# Antibody variants against a bacterial GIY-YIG domain-containing protein

The target was a bacterial GIY-YIG domain-containing protein: MFCRDLFVKTYYVYILASKPNGTLYIGVTSDLIRRVYEHKTGAVPGFTKQYGVHRLVYYEMTSDVHTAIEREKQLKKWNRAWKIDLIERTNLDWRDLSDDLSGSPLSRG

Starting antibody Fv (heavy chain H:, light chain L:, each numbered sequentially; target residues carry no prefix): VH: QVQLQESGPGLVKPSQTLSLTCSFSGFSLTTSDQGVGWIRQPSGKGLEWLAHIEFDGDTDYNPSLKSRLTISKDTSKNQVSLKITSVTAADTAVYFCARLGGQNPTFDSWGQGTLVTVSS VL: DIQMTQSTSSLSASVGDRVTITCRASQSIIGNLNWYQQKPGKAVKLLIYWANKLQSGVPSRFSGSGSGTDYTLTISSLQQEDFATYFCQQIYNSAFTFGQGTKLEIK

Predicted structure:
Amino acid sequence: MFCRDLFVKTYYVYILASKPNGTLYIGVTSDLIRRVYEHKTGAVPGFTKQYGVHRLVYYEMTSDVHTAIEREKQLKKWNRAWKIDLIERTNLDWRDLSDDLSGSPLSRG
Amino acid sequence: QVQLQESGPGLVKPSQTLSLTCSFSGFSLTTSDQGVGWIRQPSGKGLEWLAHIEFDGDTDYNPSLKSRLTISKDTSKNQVSLKITSVTAADTAVYFCARLGGQNPTFDSWGQGTLVTVSS
Amino acid sequence: DIQMTQSTSSLSASVGDRVTITCRASQSIIGNLNWYQQKPGKAVKLLIYWANKLQSGVPSRFSGSGSGTDYTLTISSLQQEDFATYFCQQIYNSAFTFGQGTKLEIK
Repeated sequence: MFCRDLFVKTYYVYILASKPNGTLYIGVTSDLIRRVYEHKTGAVPGFTKQYGVHRLVYYEMTSDVHTAIEREKQLKKWNRAWKIDLIERTNLDWRDLSDDLSGSPLSRG
Repeated sequence: QVQLQESGPGLVKPSQTLSLTCSFSGFSLTTSDQGVGWIRQPSGKGLEWLAHIEFDGDTDYNPSLKSRLTISKDTSKNQVSLKITSVTAADTAVYFCARLGGQNPTFDSWGQGTLVTVSS
Repeated sequence: DIQMTQSTSSLSASVGDRVTITCRASQSIIGNLNWYQQKPGKAVKLLIYWANKLQSGVPSRFSGSGSGTDYTLTISSLQQEDFATYFCQQIYNSAFTFGQGTKLEIK
């Protein structure tokens, strides 16, 4: 019996906003840092580039790709009030969470 | 003010289609981000979510029952219907409809339920 | 699919007791959990949403807590009207699965 690789891959379901209470975008990725960078630099064509939707206001993690895909699909169907409530449950001020992601020296101030 | 009431046949024979109607008042599926869901409870058992339909027509179904379920709405009559095909004794339960809330993903108002018995 | 387990099917308590009811999800649901109360002959009632937010009109003796896979409903001082069956429900995915219920009975 072969031992399988036990390292757990992480999947992220995330929400970008143009500003607090602004235009929202829902996405899923296996590499949140890179994906957010691509959105901020305009390397991802489409909606977020066209409407300036680059602030990371919410994310959640799972080790199961099917759970992540279903959760993204569900959140895209949610009405706006539910999405706002979800964001504000953990991020009342709509802070850009990307400042926390890289383990970078973000606390230089 | 929000009220929901289930109506159904009471008794259904095995292999037939069970049809249920939820009539509601105090809210509308045209003017808010709300929906209606169906939940059932077999005697002495827990609650089982079946399906829900939202104001914009989006539907979700319990995956274990999806092939047998159809939820639909008549927005002008404030009614939501559920059909369950090919019923068996396992479908005997009290059937509830409930409002799927506008502010939160909750069933925040429920009908009193209607008993459906599947029996020959 | 996400399974919701309430390991205690029945719980006995007296008026004035502090009661906790537990609910476990088969995977993390990140606080996407509601609590409901069911009494015979009455409509089911929403108590708690988002794991810990009190629904309007629900007495403050009810509270919810938990994270990840493990959640609790607490009644701080049990009243006569609180004898009922309590259900958790996950809202993390589109299946909206309920737990099996915990019946709270008079001791």

All structures here were modeled, and the binding effects estimated from them have not been tested in the laboratory.

1. L:N93S, in CDR-L3, was predicted to strengthen binding greatly. Serine kept the backbone hydrogen bond that asparagine had made to Q74, and neighboring L:Y92 gained its own backbone bond to that residue. The smaller side chain may have let the loop settle against the target helix. This variant became the working design.

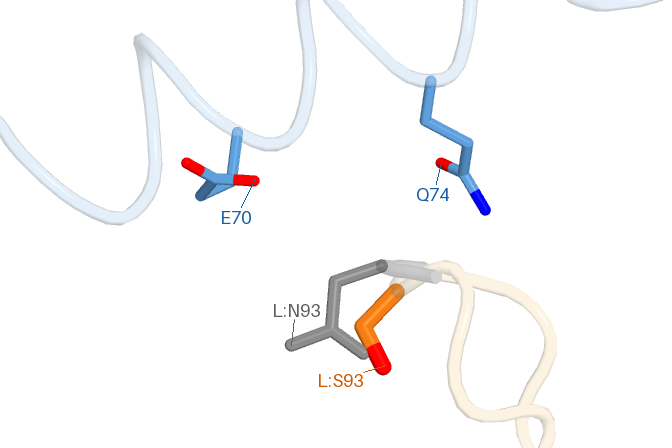
L:N93S near target E70 and Q74, with the old side chain in gray, the new one in orange and target residues in blue. The close-ups each come from a single predicted structure, whose polar contacts are dashed; the text follows the consensus of the predictions, so the two can differ.

2. L:I91W, in the same loop, was predicted to weaken binding severely. Isoleucine had made a backbone hydrogen bond to Q74, whereas the tryptophan variant could not be placed reliably on the target. The large ring may not have fitted, and isoleucine stayed.

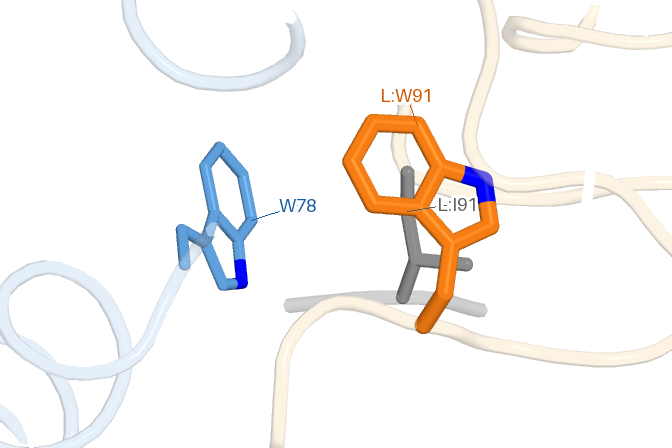
L:I91W beside target W78.

3. H:Q103K, in CDR-H3, was predicted to boost binding. Both glutamine and lysine only grazed A81, W82 and D85, so the contacts did not explain the gain. Attraction between the new positive charge and acidic D85 was one plausible cause. Lysine joined L:N93S in the working design.

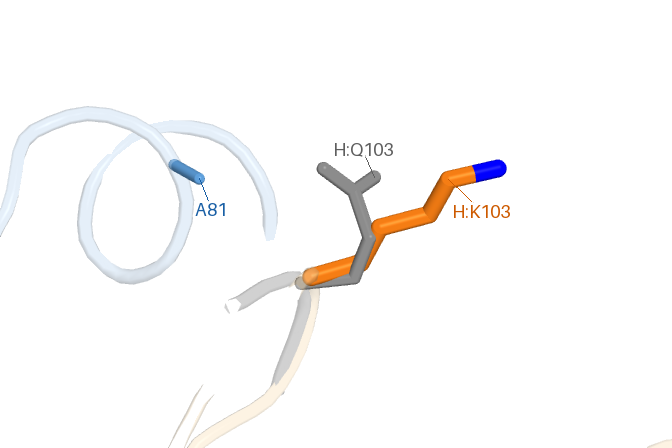
H:Q103K beside target A81.

4. With L:I30R, in CDR-L1, binding was predicted to diminish sharply. Isoleucine had rested against E60, on a target strand. Although arginine can pair with glutamate, this variant gave no dependable model of the complex, so its contacts could not be read. It was set aside.

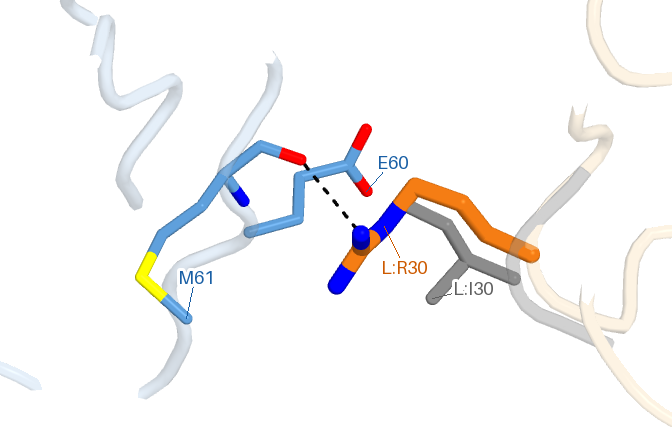
L:I30R with target E60 and M61.

5. Next door, L:G31Y was predicted to weaken binding greatly. Glycine had lain just within reach of R89, while the tyrosine variant's position on the target was uncertain. The loop may have needed glycine's small size or its backbone freedom, and glycine was retained.

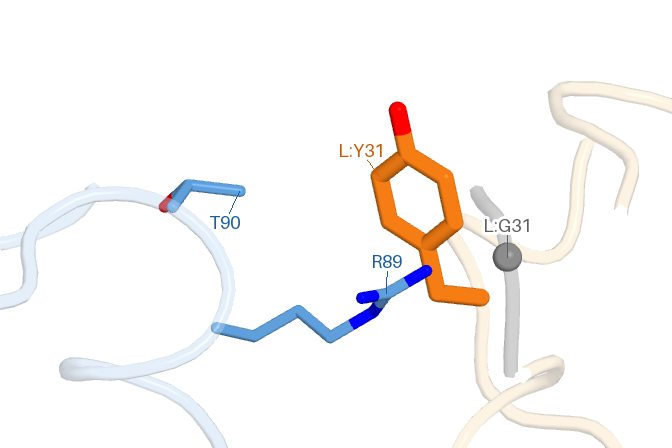
L:G31Y near target R89 and T90.

6. The CDR-H3 substitution H:G102P was predicted to strengthen binding. Glycine had brushed N79, A81 and W82, and proline brushed just A81 and W82. Around it, H:E54 gained a hydrogen bond to N79, H:P105 gained packing against W78, and H:D33 traded its backbone bond to N79 for contact with A81. H:N104 lost its backbone bond to W82. Because proline restricts the backbone, it may have helped by holding the loop in a favorable shape. It was carried into the working design.

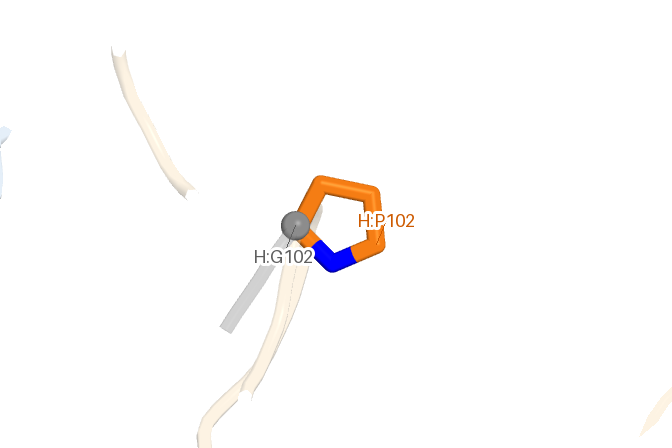
H:G102P, with no target residue near enough to be drawn.

7. H:D60N, in CDR-H2, was predicted to leave binding essentially unchanged. Aspartate's salt bridge to K77 gave way to a faint contact from neutral asparagine, and H:E54 lost its hydrogen bond to N79. Neither interaction therefore seemed essential. With nothing gained, the working design kept aspartate.

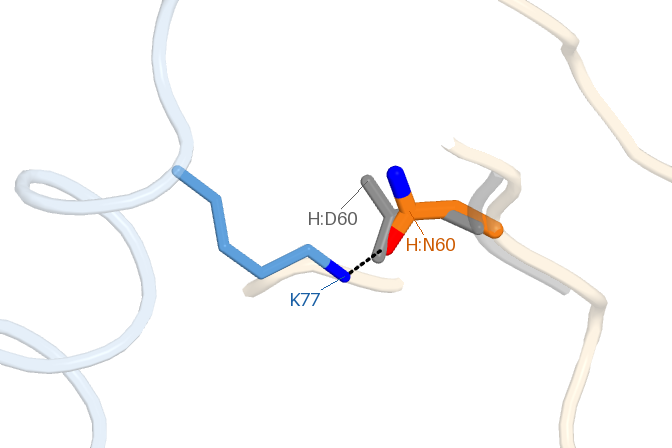
H:D60N beside target K77.

8. H:P105R, in CDR-H3, was predicted to diminish binding severely. Proline had nestled against W78 and W82, and no trustworthy arrangement of the complex emerged with arginine. A long, charged side chain was probably a poor substitute for a compact ring against these tryptophans. Proline remained.

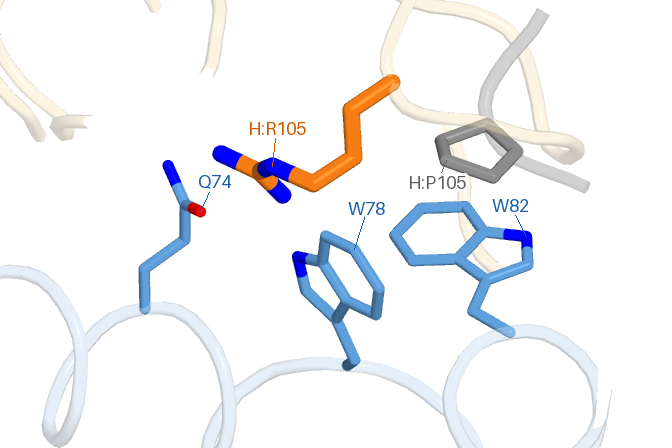
H:P105R with target Q74, W78 and W82.

9. H:L100D, earlier in that loop, was predicted to weaken binding drastically. Leucine had lain against W82, but the aspartate variant could not be positioned with any certainty. Putting a charge against a largely nonpolar ring was likely costly, since charged groups favor contact with water. The substitution was dropped.

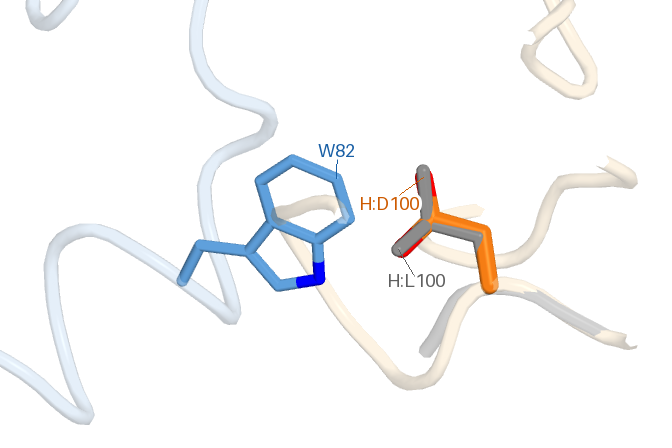
H:L100D near target W82, with the variant laid onto the earlier design's pose.

10. For L:Y92W, in CDR-L3, the prediction was a large weakening of binding. Tryptophan preserved tyrosine's packing against T67 and R71 and its backbone hydrogen bond to R71, but lost the backbone bond to Q74 that had appeared with L:N93S. The wider ring may have nudged the loop out of alignment with the helix. Tyrosine was kept.

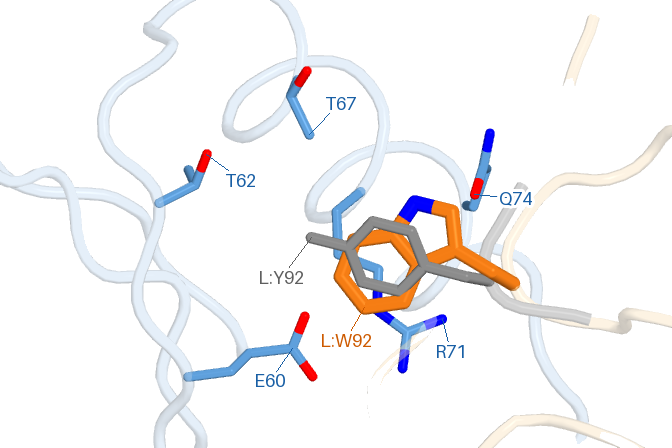
L:Y92W among target E60, T62, T67, R71 and Q74.

11. H:K103R, in CDR-H3, made little difference to predicted binding. In the working design lysine now rested against D85, whereas arginine only skimmed A81, W82 and D85. At N79, a backbone bond from H:D33 returned and the bond from H:E54 disappeared. The similar outcome fitted the idea that positive charge mattered more here than exact shape. Lysine stayed.

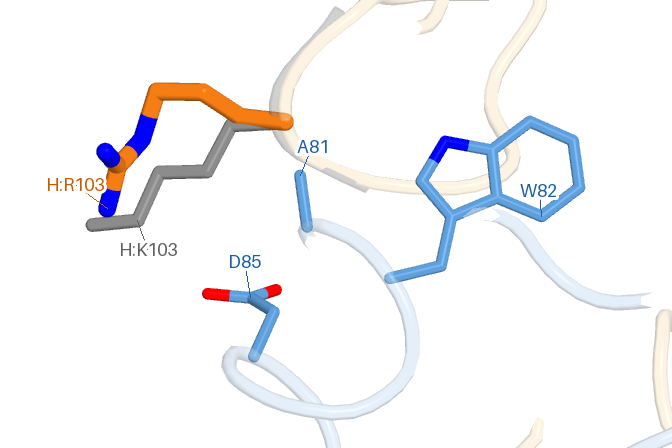
H:K103R with target A81, W82 and D85.

12. L:N32Q, in CDR-L1, was predicted to diminish binding greatly. Glutamine kept asparagine's hydrogen bond to R71 and added one to Y58. Elsewhere, H:N104 regained its backbone bond to W82 and H:D33 lost its packing against A81. These changes did not readily explain the loss, though fitting the longer side chain may have strained the interface. Asparagine was retained.

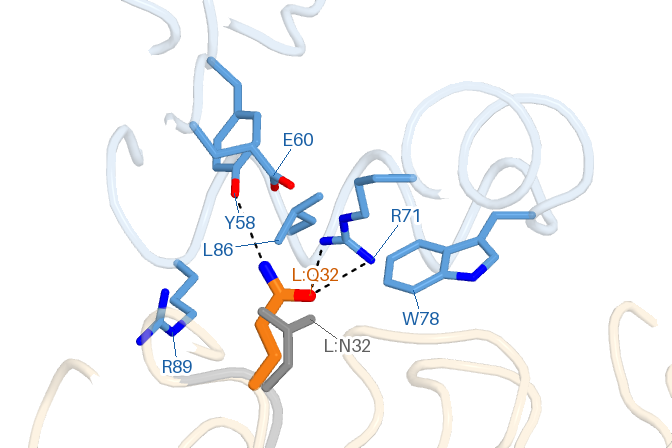
L:N32Q among target Y58, E60, R71, W78, L86 and R89.

13. H:P102M, in CDR-H3, was predicted to weaken binding sharply. Methionine made a backbone hydrogen bond to W82, which proline had only brushed, while H:D33 no longer packed against A81. Proline's compactness and hold on the backbone were apparently worth more than the added bond, and it stayed in the working design.

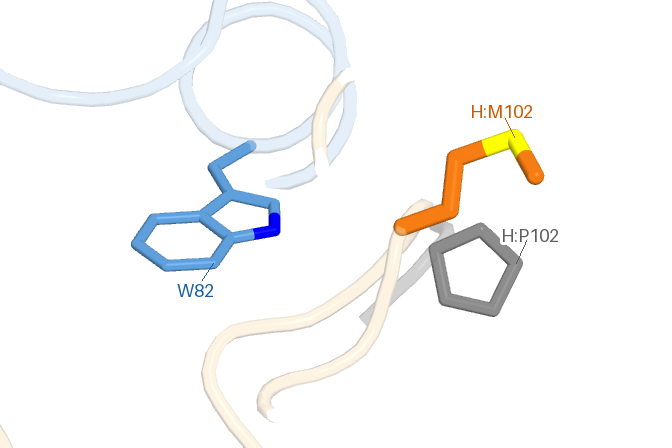
H:P102M beside target W82.

14. With H:L100F, also in CDR-H3, binding was predicted to diminish steeply. Phenylalanine lay against W82 as leucine had, but H:E54 lost both its bond to N79 and its packing against W82, and H:D33 came away from A81. Taken with the aspartate variant, this suggested that the position needed a nonpolar side chain of limited bulk. Leucine remained.

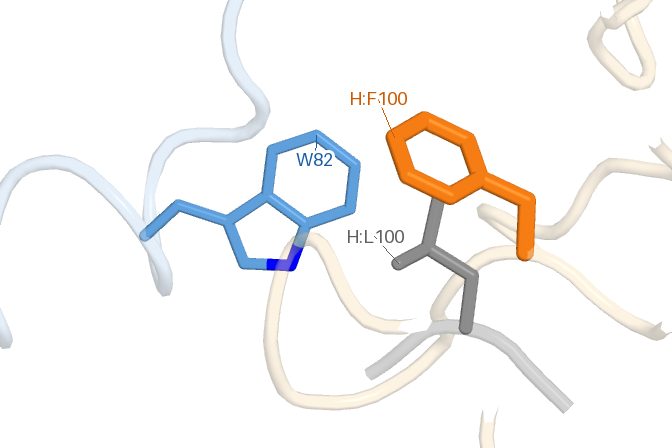
H:L100F beside target W82.

15. The adjacent substitution H:G101H was predicted to weaken binding. Where glycine had made only light contact with W82, histidine formed a backbone hydrogen bond. Backbone bonds also returned from H:D33 to N79 and from H:N104 to W82. However, H:D33 lost its packing against A81, and H:E54 its contacts with N79 and W82. The added side chain may have shifted the heavy-chain loops into a poorer fit. Glycine was kept.

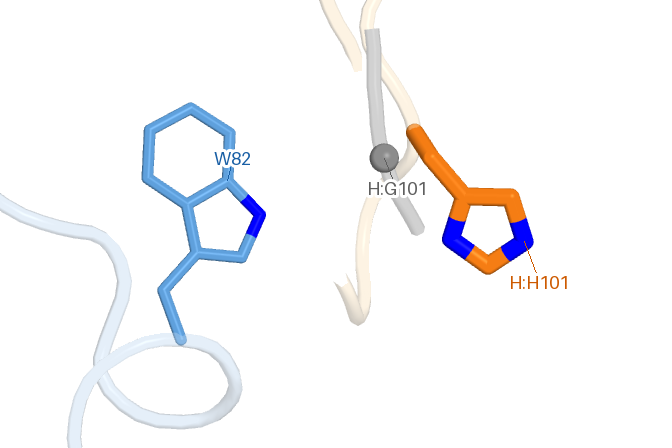
H:G101H beside target W82.

16. L:I30R, now made in a working design that included H:G102P, was again predicted to diminish binding greatly. This time its contacts could be read: arginine lay against E60 without forming a salt bridge, and isoleucine's backbone bond to R89 was gone. New hydrogen bonds from L:Y92 to E60 and from H:N104 to W82 did not compensate. Isoleucine, which may have seated CDR-L1 better, stayed.

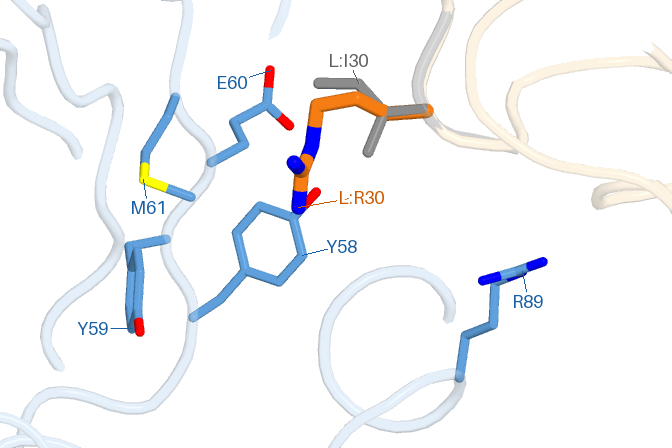
L:I30R among target Y58, Y59, E60, M61 and R89.

17. H:P102F, in CDR-H3, was predicted to weaken binding severely. Proline's light contacts with A81 and W82 gave way to a phenylalanine that never consistently reached the target, and H:E54 lost its bond to N79. As with methionine, extra bulk seemed unable to replace proline's shaping of the loop. The variant was set aside.

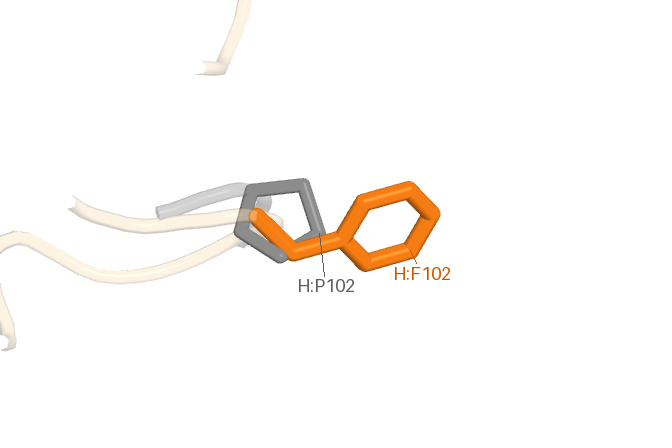
H:P102F, with no target residue near enough to be drawn.

The best design overall carried L:N93S/H:G102P/H:Q103K. Its interface was modeled with confidence, and together these substitutions were predicted to strengthen binding greatly over the start.

Final sequence: VH: QVQLQESGPGLVKPSQTLSLTCSFSGFSLTTSDQGVGWIRQPSGKGLEWLAHIEFDGDTDYNPSLKSRLTISKDTSKNQVSLKITSVTAADTAVYFCARLGPKNPTFDSWGQGTLVTVSS VL: DIQMTQSTSSLSASVGDRVTITCRASQSIIGNLNWYQQKPGKAVKLLIYWANKLQSGVPSRFSGSGSGTDYTLTISSLQQEDFATYFCQQIYSSAFTFGQGTKLEIK

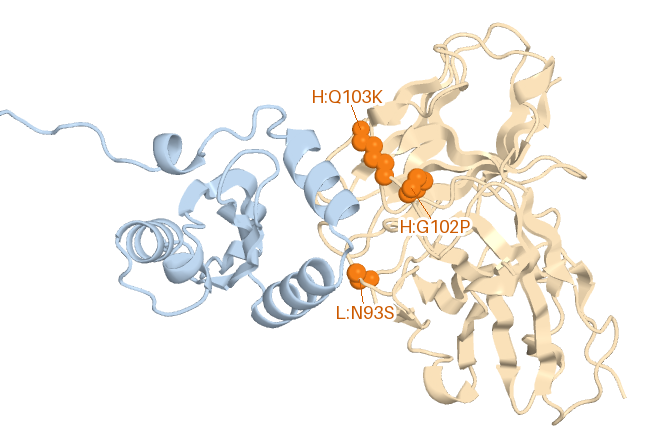
The whole final complex, with the target in pale blue, the binder in pale orange and the side chains that differ from the start as orange spheres.

Against this target, the predictions favored modestly sized nonpolar side chains at the tryptophans: leucine at H:100 against W82, and proline at H:105 against W78 and W82. Between these, they favored glycine at H:101, proline at H:102 and a positive side chain at H:103 near D85. H:D58 and H:D60 formed salt bridges with K77, although the charge at H:60 appeared dispensable.

On the light chain, they favored isoleucine, tyrosine and serine at L:91 to L:93, each making a backbone hydrogen bond to Q74, with the tyrosine also covering T67 and R71. In CDR-L1 they preferred isoleucine at L:30 against E60, glycine at L:31 beside R89, and the short amide of L:N32 at R71. L:W50 contacted W78, D85, L86 and R89 but was never varied, so its importance remained untested.

The predictions argued against added bulk at L:31, L:32, L:91, L:92 and H:100 to H:102, and against the charged replacements tried at L:30, H:100 and H:105. Several variants gained hydrogen bonds yet were predicted to bind more weakly, so preserving the fit of the loops appeared more useful than adding a bond.